# Fitting a minibinder to a Sulfurovum OB domain

The starting design is a helical minibinder of 73 residues, set against a transport-associated OB type 1 domain-containing protein from Sulfurovum.

Starting design: MTEEEIRELIEKAKEEGDEEALNELEEIMEKADPTLGRLISSLPTPEERMEFINDLYHLAGIFPEEIAEYLNQ

Target: MSRIIATIKKIESIDSLNVVTFVANGSRLTMVSLELGEDISLGRSVTLSCKPTSVALAKPEILQDDMQMLLSYANQITVTITSIDKGRLLSSVLLRFGDATLEALIITASLERMGFEAGDTAVALIKVSDLSILEVLDA

Modelled complex:
Amino acid sequence: MSRIIATIKKIESIDSLNVVTFVANGSRLTMVSLELGEDISLGRSVTLSCKPTSVALAKPEILQDDMQMLLSYANQITVTITSIDKGRLLSSVLLRFGDATLEALIITASLERMGFEAGDTAVALIKVSDLSILEVLDA
Amino acid sequence: MTEEEIRELIEKAKEEGDEEALNELEEIMEKADPTLGRLISSLPTPEERMEFINDLYHLAGIFPEEIAEYLNQ
């Protein structure tokens, strides 16, 4: 499980649907949840989590041509690839996002086709439903 | 082992909670790709391991075929 420390910036609720916006490492993140703990409020710091199978990667070229608006992912964060553990079928890609470390599990054939190497910049793509609040941090 | 045999094993491990089927599936995946074996064995419970395998199967859609290819090489 990858972990990101974030601050709650906005909570929008309609019936049981909660759309929560965070700031983490200078980027905005969005989560959707049907349940929020009672201690979830504006300005609180939280630990966000996501599964490695839920992190997709794109080439940094999507940043240059305003192409990010062509994707339905609300979470498109710039990361640095720190290491690649290349398997036969599946590769584990470790990513740096500010002070956070993320992991992406990518089919090895896709990784090779994309040409990623350690030290490269990438864009991590994470669906709003694939982020979760793991815990609320004390102030 | 064939792609269809692997698919049947996944369904048996998922639906019946069959630990023998899950153990065989884990062994096959490790033989096909040691990285898969390492990732699966890092999860402490059979439920977590089965959930991870099911996530991979859902994401890839063709994962049993690729595993079968490596096992037959």

Nothing here is measured: every structure and outcome is a computed prediction.

The binder's loop residue D33 hydrogen-bonds to the backbone of target R88, L89 and L90, while binder Y70 rests against the first two. Binder L39, F52 and F63 cover a largely nonpolar patch made of target T53, L105 and I107. Salt bridges join binder R38 to target D85, and binder E51 and D55 to target K51. Below, residues belong to the binder unless marked as the target's.

## 1. T35V and L39K

What do T35V and L39K do to predicted binding? They improve it over the starting design.

Both sit in helix 3. T35 only grazes target K86, G87 and L90, whereas the similarly shaped but nonpolar valine settles against target D85 and G87. K39 keeps leucine's contact with target L105 and adds a salt bridge to target E103, as suits a hydrocarbon chain with a charged tip. Either mutation could account for the gain, and both are kept.

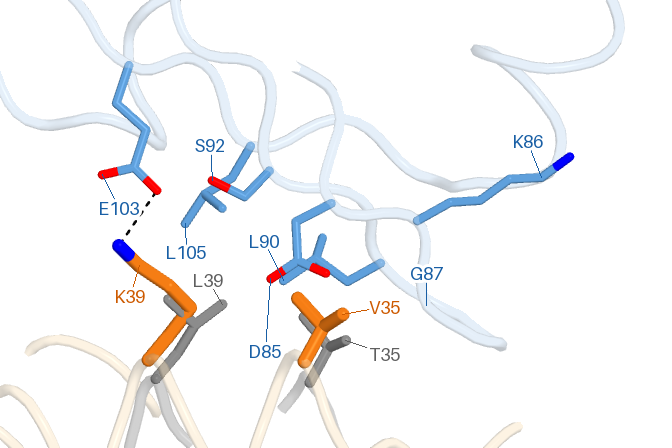
T35V and L39K near target D85, G87, E103 and L105, with old side chains gray, new ones orange and target residues blue. Dashes in these pictures mark polar contacts in a single prediction; a bond that most other predictions lack is treated as absent in the text.

## 2. A32N, E51T and F52D

Is the A32N, E51T and F52D variant predicted to be a poorer binder than the best design so far? Yes, a far poorer one.

A32 in helix 2 makes a backbone hydrogen bond to target R88. In helix 4, E51 pairs with target K51, and F52 lies on target T53 and L105. The variant cannot be placed reliably, perhaps because it removes a charge pair and brings a carboxylate to a nonpolar patch.

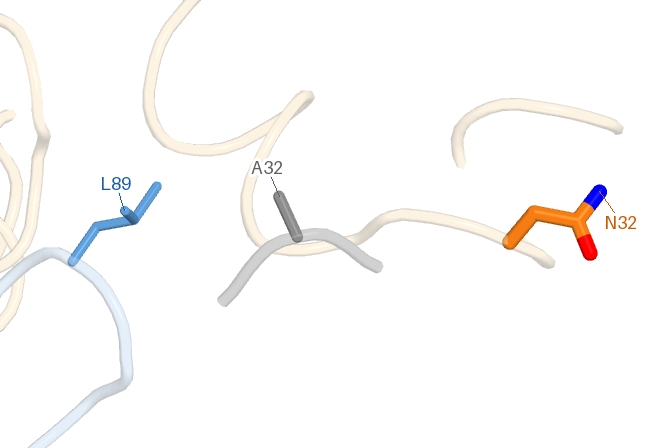
A32N beside target L89, overlaid on the earlier design's pose.

## 3. E15D and K39P

Do E15D and K39P weaken or strengthen the modelled association? They weaken it greatly.

E15 in helix 1 has no stable target contact, but K39 engages target E103 and L105. No dependable pose emerges. Proline is the likelier cause, since it cannot form the salt bridge and tends to break helices.

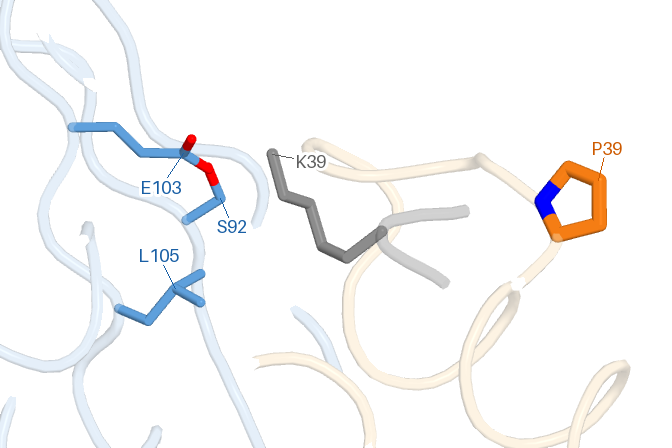
K39P overlaid on the earlier pose, near target S92, E103 and L105.

## 4. A32M and Y70W

Suppose A32M and Y70W are present. Is the design expected to bind more poorly? Yes, it is.

Both original residues meet target R88, A32 through a backbone hydrogen bond and Y70 by packing from helix 5. The larger replacements may crowd that target loop, though the variant's placement is too uncertain to show this.

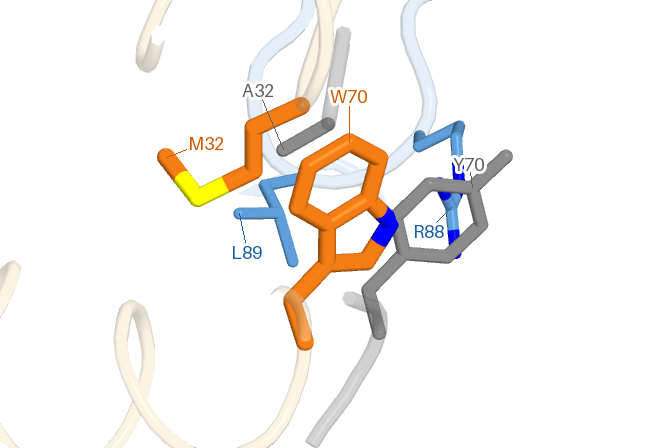
A32M and Y70W beside target R88 and L89.

## 5. I62N and Y70F

How do I62N and Y70F affect predicted binding? They improve it.

Y70 rests on target R88 alone in the best design so far, while F70 also reaches target L89. Shedding the hydroxyl may suit that leucine. Loop position 62 has no lasting contact before or after, but nearby A60 now meets target I107. Neither mutation is isolated, and both are carried forward.

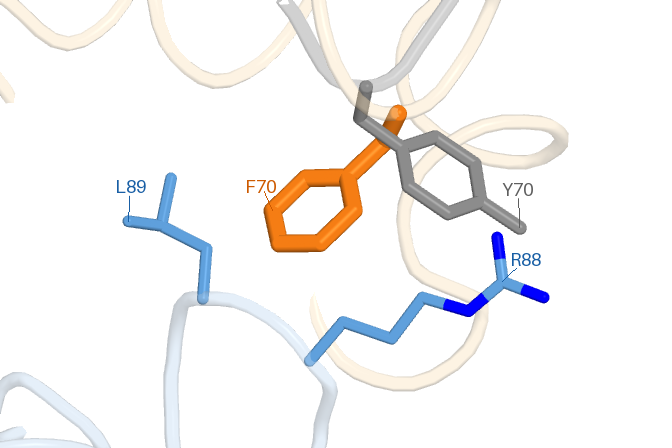
Y70F beside target R88 and L89.

## 6. D33N and F70Y

Is the D33N and F70Y variant a poorer binder in the model? Yes, much poorer.

The binder no longer settles into a clear position. F70Y returns a hydroxyl to the ring lying on target R88 and L89, which earlier designs tolerate, so suspicion falls on D33N. Aspartate's charged oxygens are well suited to accepting hydrogen bonds from the backbone of target R88, L89 and L90, and a neutral amide is probably a poor substitute.

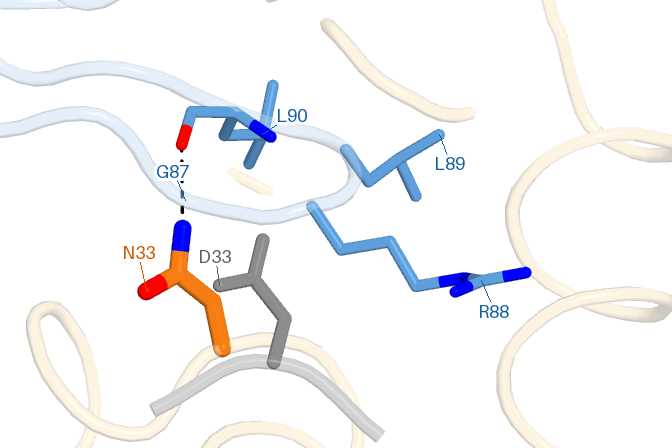
D33N at target G87, R88, L89 and L90.

## 7. D55N and L59V

Do D55N and L59V weaken or strengthen the predicted association? They weaken it sharply.

In helix 4, D55 pairs with target K51 and touches target T53, while L59 spans target T53, L105 and I107. There is no trustworthy new pose, but asparagine lacks the charge and valine has less reach, so both contacts may suffer.

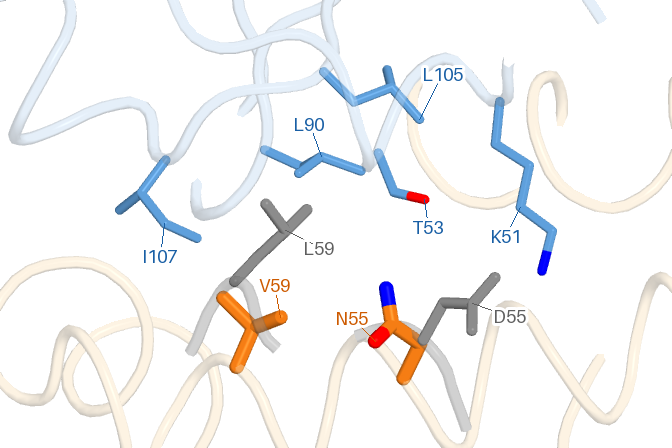
D55N and L59V overlaid on the earlier pose, near target K51, T53, L105 and I107.

## 8. K39P and F52W

Suppose the binder carries K39P and F52W. Does it become a poorer binder? Yes, the prediction is far poorer.

Proline again removes the partner of target E103 and may distort helix 3. Tryptophan may also be too bulky where F52 meets target T53 and L105. Without a reliable pose, both remain inferences.

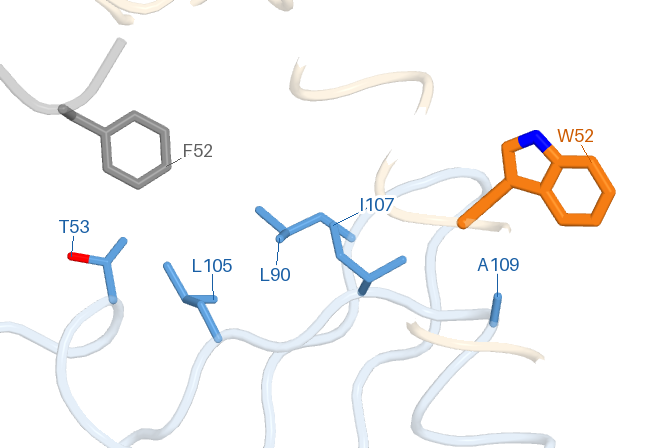
F52W overlaid on the earlier pose, near target T53, L90 and L105.

## 9. D55Y and L59Y

What do D55Y and L59Y mean for computed binding? They impair it severely.

The variant finds no convincing position. Tyrosine cannot reproduce the salt bridge from D55 to target K51, and two large rings a helical turn apart may overfill the space above target T53, L105 and I107.

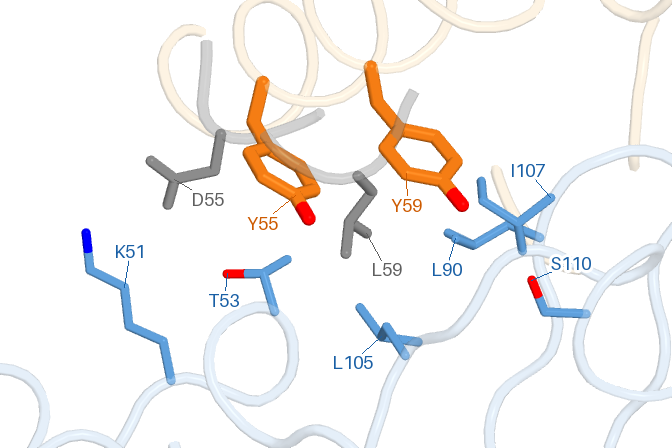
D55Y and L59Y overlaid on the earlier pose, near target K51, T53, L105 and I107.

## 10. E27A and E69K

Is the E27A and E69K variant predicted to bind more poorly than the best design so far? No, it is predicted to bind better.

Neither position 27 in helix 2 nor 69 in helix 5 holds a steady target contact, before or after. Q73 gains a hydrogen bond to target R88. A less negative binder surface may help, but the contacts offer no direct explanation. Both mutations are kept.

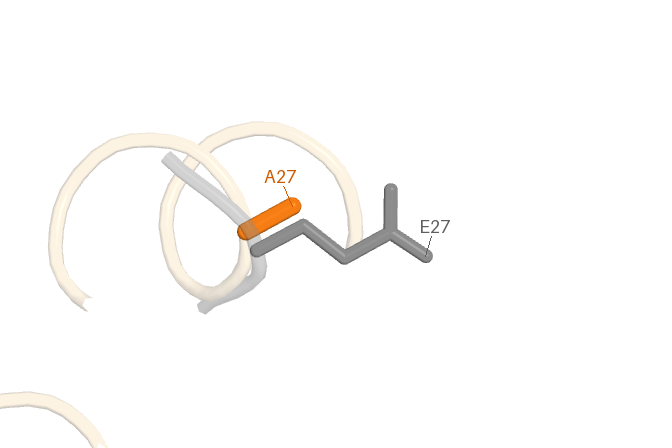
E27A, with no target residue near enough to draw.

## 11. E15N, K39Y and N54V

Do E15N, K39Y and N54V weaken or strengthen the modelled association? They weaken it greatly.

Y39 gives up the salt bridge to target E103, keeps target L105 and adds target P52. Positions 15 and 54, in helices 1 and 4, form no lasting target contacts. The cost could lie in the lost charge pair or within the binder's own fold.

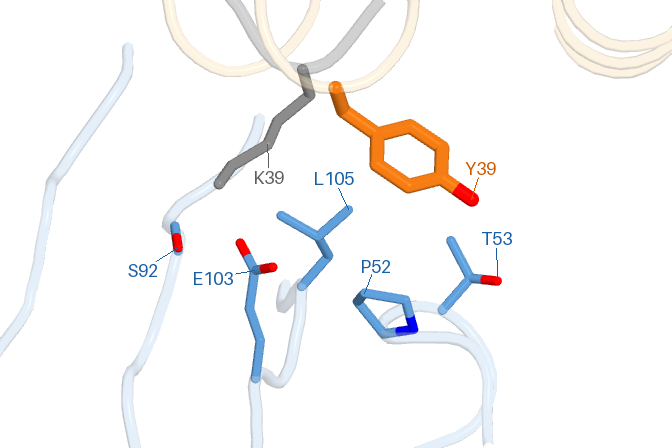
K39Y near target P52, T53, E103 and L105.

## 12. K39Y and I53V

Suppose K39Y comes with I53V instead. Is predicted binding poorer? No, it is about as good as before.

Y39 again trades target E103 for target P52, and V35 picks up target S91. Position 53 in helix 4 has no steady contact either way. Ring packing may offset the lost salt bridge, which suggests that E15N or N54V contributes to the previous drop. Neither mutation is adopted here.

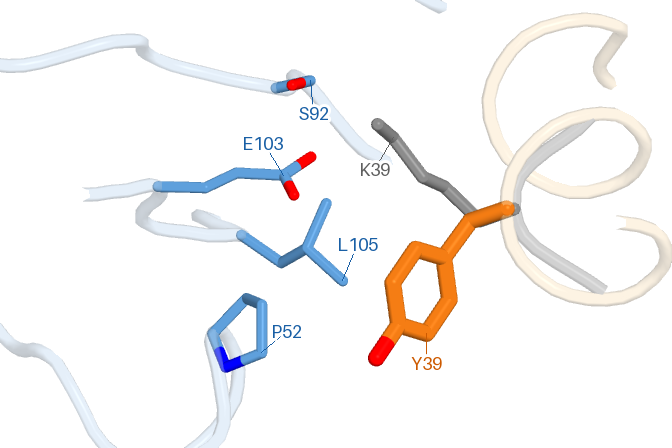
K39Y near target P52, S92, E103 and L105.

## 13. A32V and D33N

How does predicted binding respond to A32V and D33N? It is badly impaired.

These neighbours hydrogen-bond to the target's R88 region, and the variant has no dependable pose. A second large loss involving D33N supports a need for the carboxylate, although a branched valine might also disturb the end of helix 2.

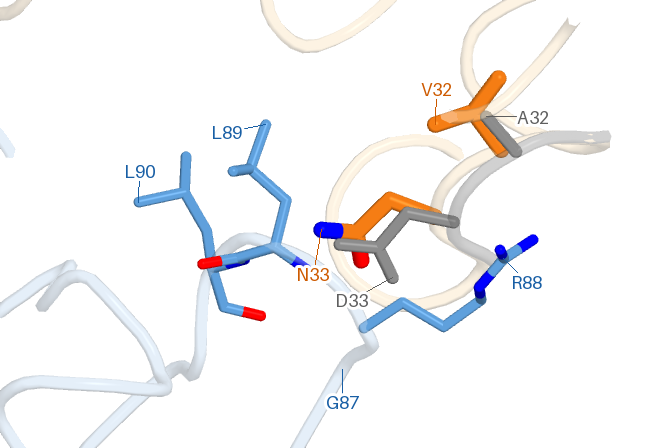
A32V and D33N at target G87, R88, L89 and L90.

## 14. A13V and L36I

Is the A13V and L36I variant a poorer binder in the model? No, it is roughly equivalent.

In helix 3, L36 only brushes target L90, whereas I36 sits against target L89 and L90. V35 and L56 also gain target L90, but F52 loses target T53 and Q73 loses its bond to target R88, so the changes may cancel. Position 13 in helix 1 has no stable contact. Neither mutation is kept.

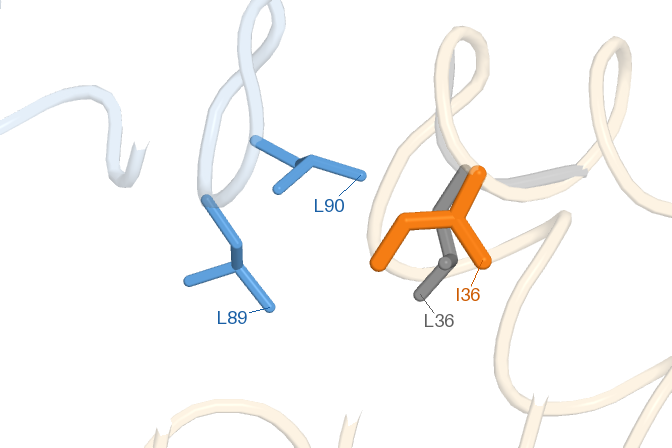
L36I beside target L89 and L90.

## 15. L36A and L59R

Do L36A and L59R weaken or strengthen the predicted association? They weaken it by a wide margin.

Position 36 skims target L90 either way. R59 leaves target I107 and gains a hydrogen bond to target S54 and a salt bridge to target D130. Despite some added packing elsewhere, D33, F70 and Q73 each lose a contact with target R88 or L89. The new polar bonds apparently cannot repay these losses.

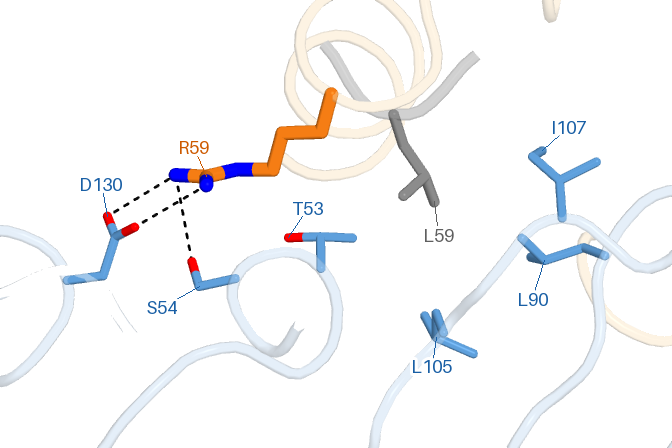
L59R near target T53, S54, I107 and D130.

## 16. R7K, K39Y and R49K

Suppose R7K, K39Y and R49K are present. Is the design expected to be a poorer binder? No, a better one.

Y39 lies on target P52 and L105, giving up target E103. D55 gains a hydrogen bond to target T53, V35 reaches target S91, and F52 shifts from target L105 to target L90. Positions 7 and 49, in helices 1 and 4, make no steady target contact, yet K39Y brings no gain in its other combinations, so they may help indirectly. All three are carried forward.

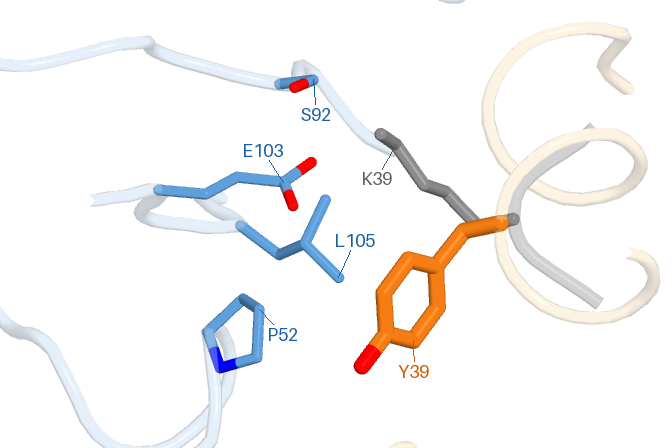
K39Y among target P52, S92, E103 and L105.

## 17. Y39F and E66D

What do Y39F and E66D do to computed binding? They impair it greatly.

F39 still covers target P52 and L105, but the shorter D66 in helix 5 scarcely reaches target L89, on which E66 rests. D55 loses target T53, and F70 loses a backbone hydrogen bond to target R88. Either the missing hydroxyl or the shorter acid could be unsettling the fit.

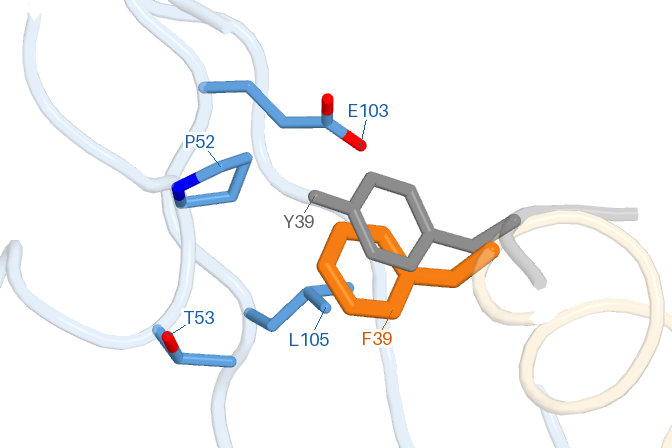
Y39F near target P52, T53, E103 and L105.

## 18. D33N and E51F

Is the D33N and E51F variant predicted to be a poorer binder than the best design so far? Yes, far poorer.

It removes both the charge facing the backbone of target R88 to L90 and one partner of target K51. Its placement is unresolved, and either loss could contribute.

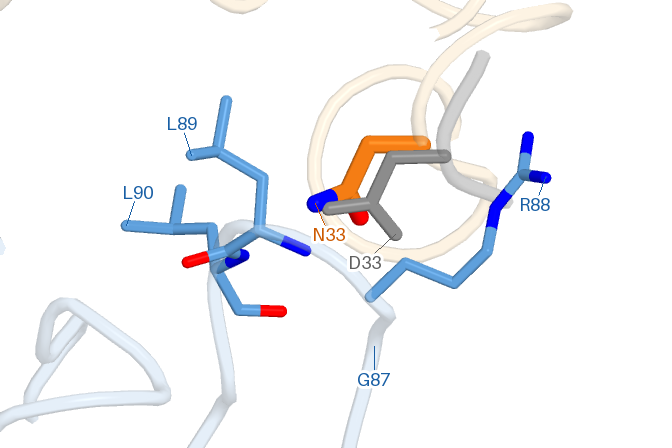
D33N beside target G87, R88, L89 and L90.

## 19. V35E and E51H

Do V35E and E51H weaken or strengthen the modelled association? They weaken it severely.

V35 nestles among target D85, G87, L90 and S91, where glutamate would probably be cramped and repelled by the aspartate. H51 lacks the negative charge that pairs with target K51. No reliable pose is available to separate these effects.

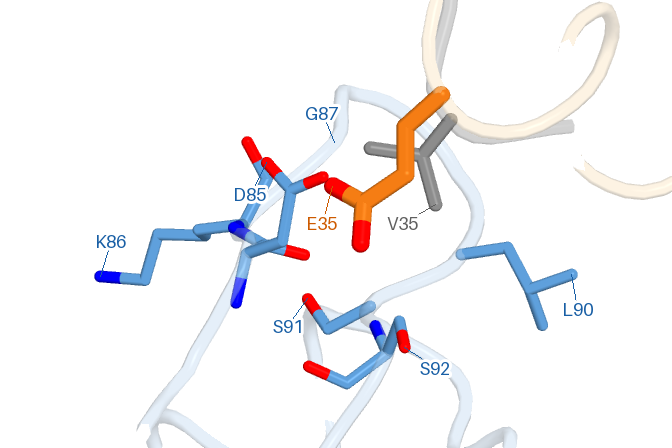
V35E overlaid on the earlier pose, near target D85, G87, L90 and S91.

## What does this target want from a binder?

The best design overall is variant 16, with a confidently modelled interface and far better predicted binding than the start. It carries R7K, E27A, T35V, L39Y, R49K, I62N, E69K and Y70F.

Final design: MTEEEIKELIEKAKEEGDEEALNELEAIMEKADPVLGRYISSLPTPEEKMEFINDLYHLAGNFPEEIAKFLNQ

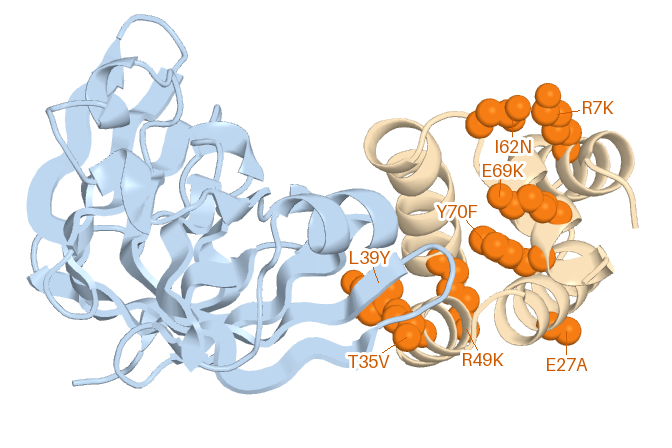
The final complex, with the target pale blue, the binder pale orange and side chains that differ from the start as orange spheres.

Along the target's D85 to S91 stretch, the predictions favor aspartate at binder position 33 to grip the backbone, flanked by small A32 and compact, nonpolar V35. R38 pairs with target D85, while F70 and E66 cover target L89, with F70 also meeting target R88.

Across the neighbouring patch, they favor nonpolar F52, L59 and A60 against target T53, L90 and I107, with acidic E51 and D55 facing target K51. Position 39 accommodates lysine, reaching target E103, or, with suitable accompanying mutations, tyrosine lying on target P52 and L105.

The predictions disfavor variants with asparagine at 33, proline at 39, a charge at 35, 52 or 59, larger rings at 52, 59 or 70, or no acid at 51 or 55. Even the mild pair Y39F and E66D is costly. Because every variant combines mutations, these preferences for single positions remain inferences.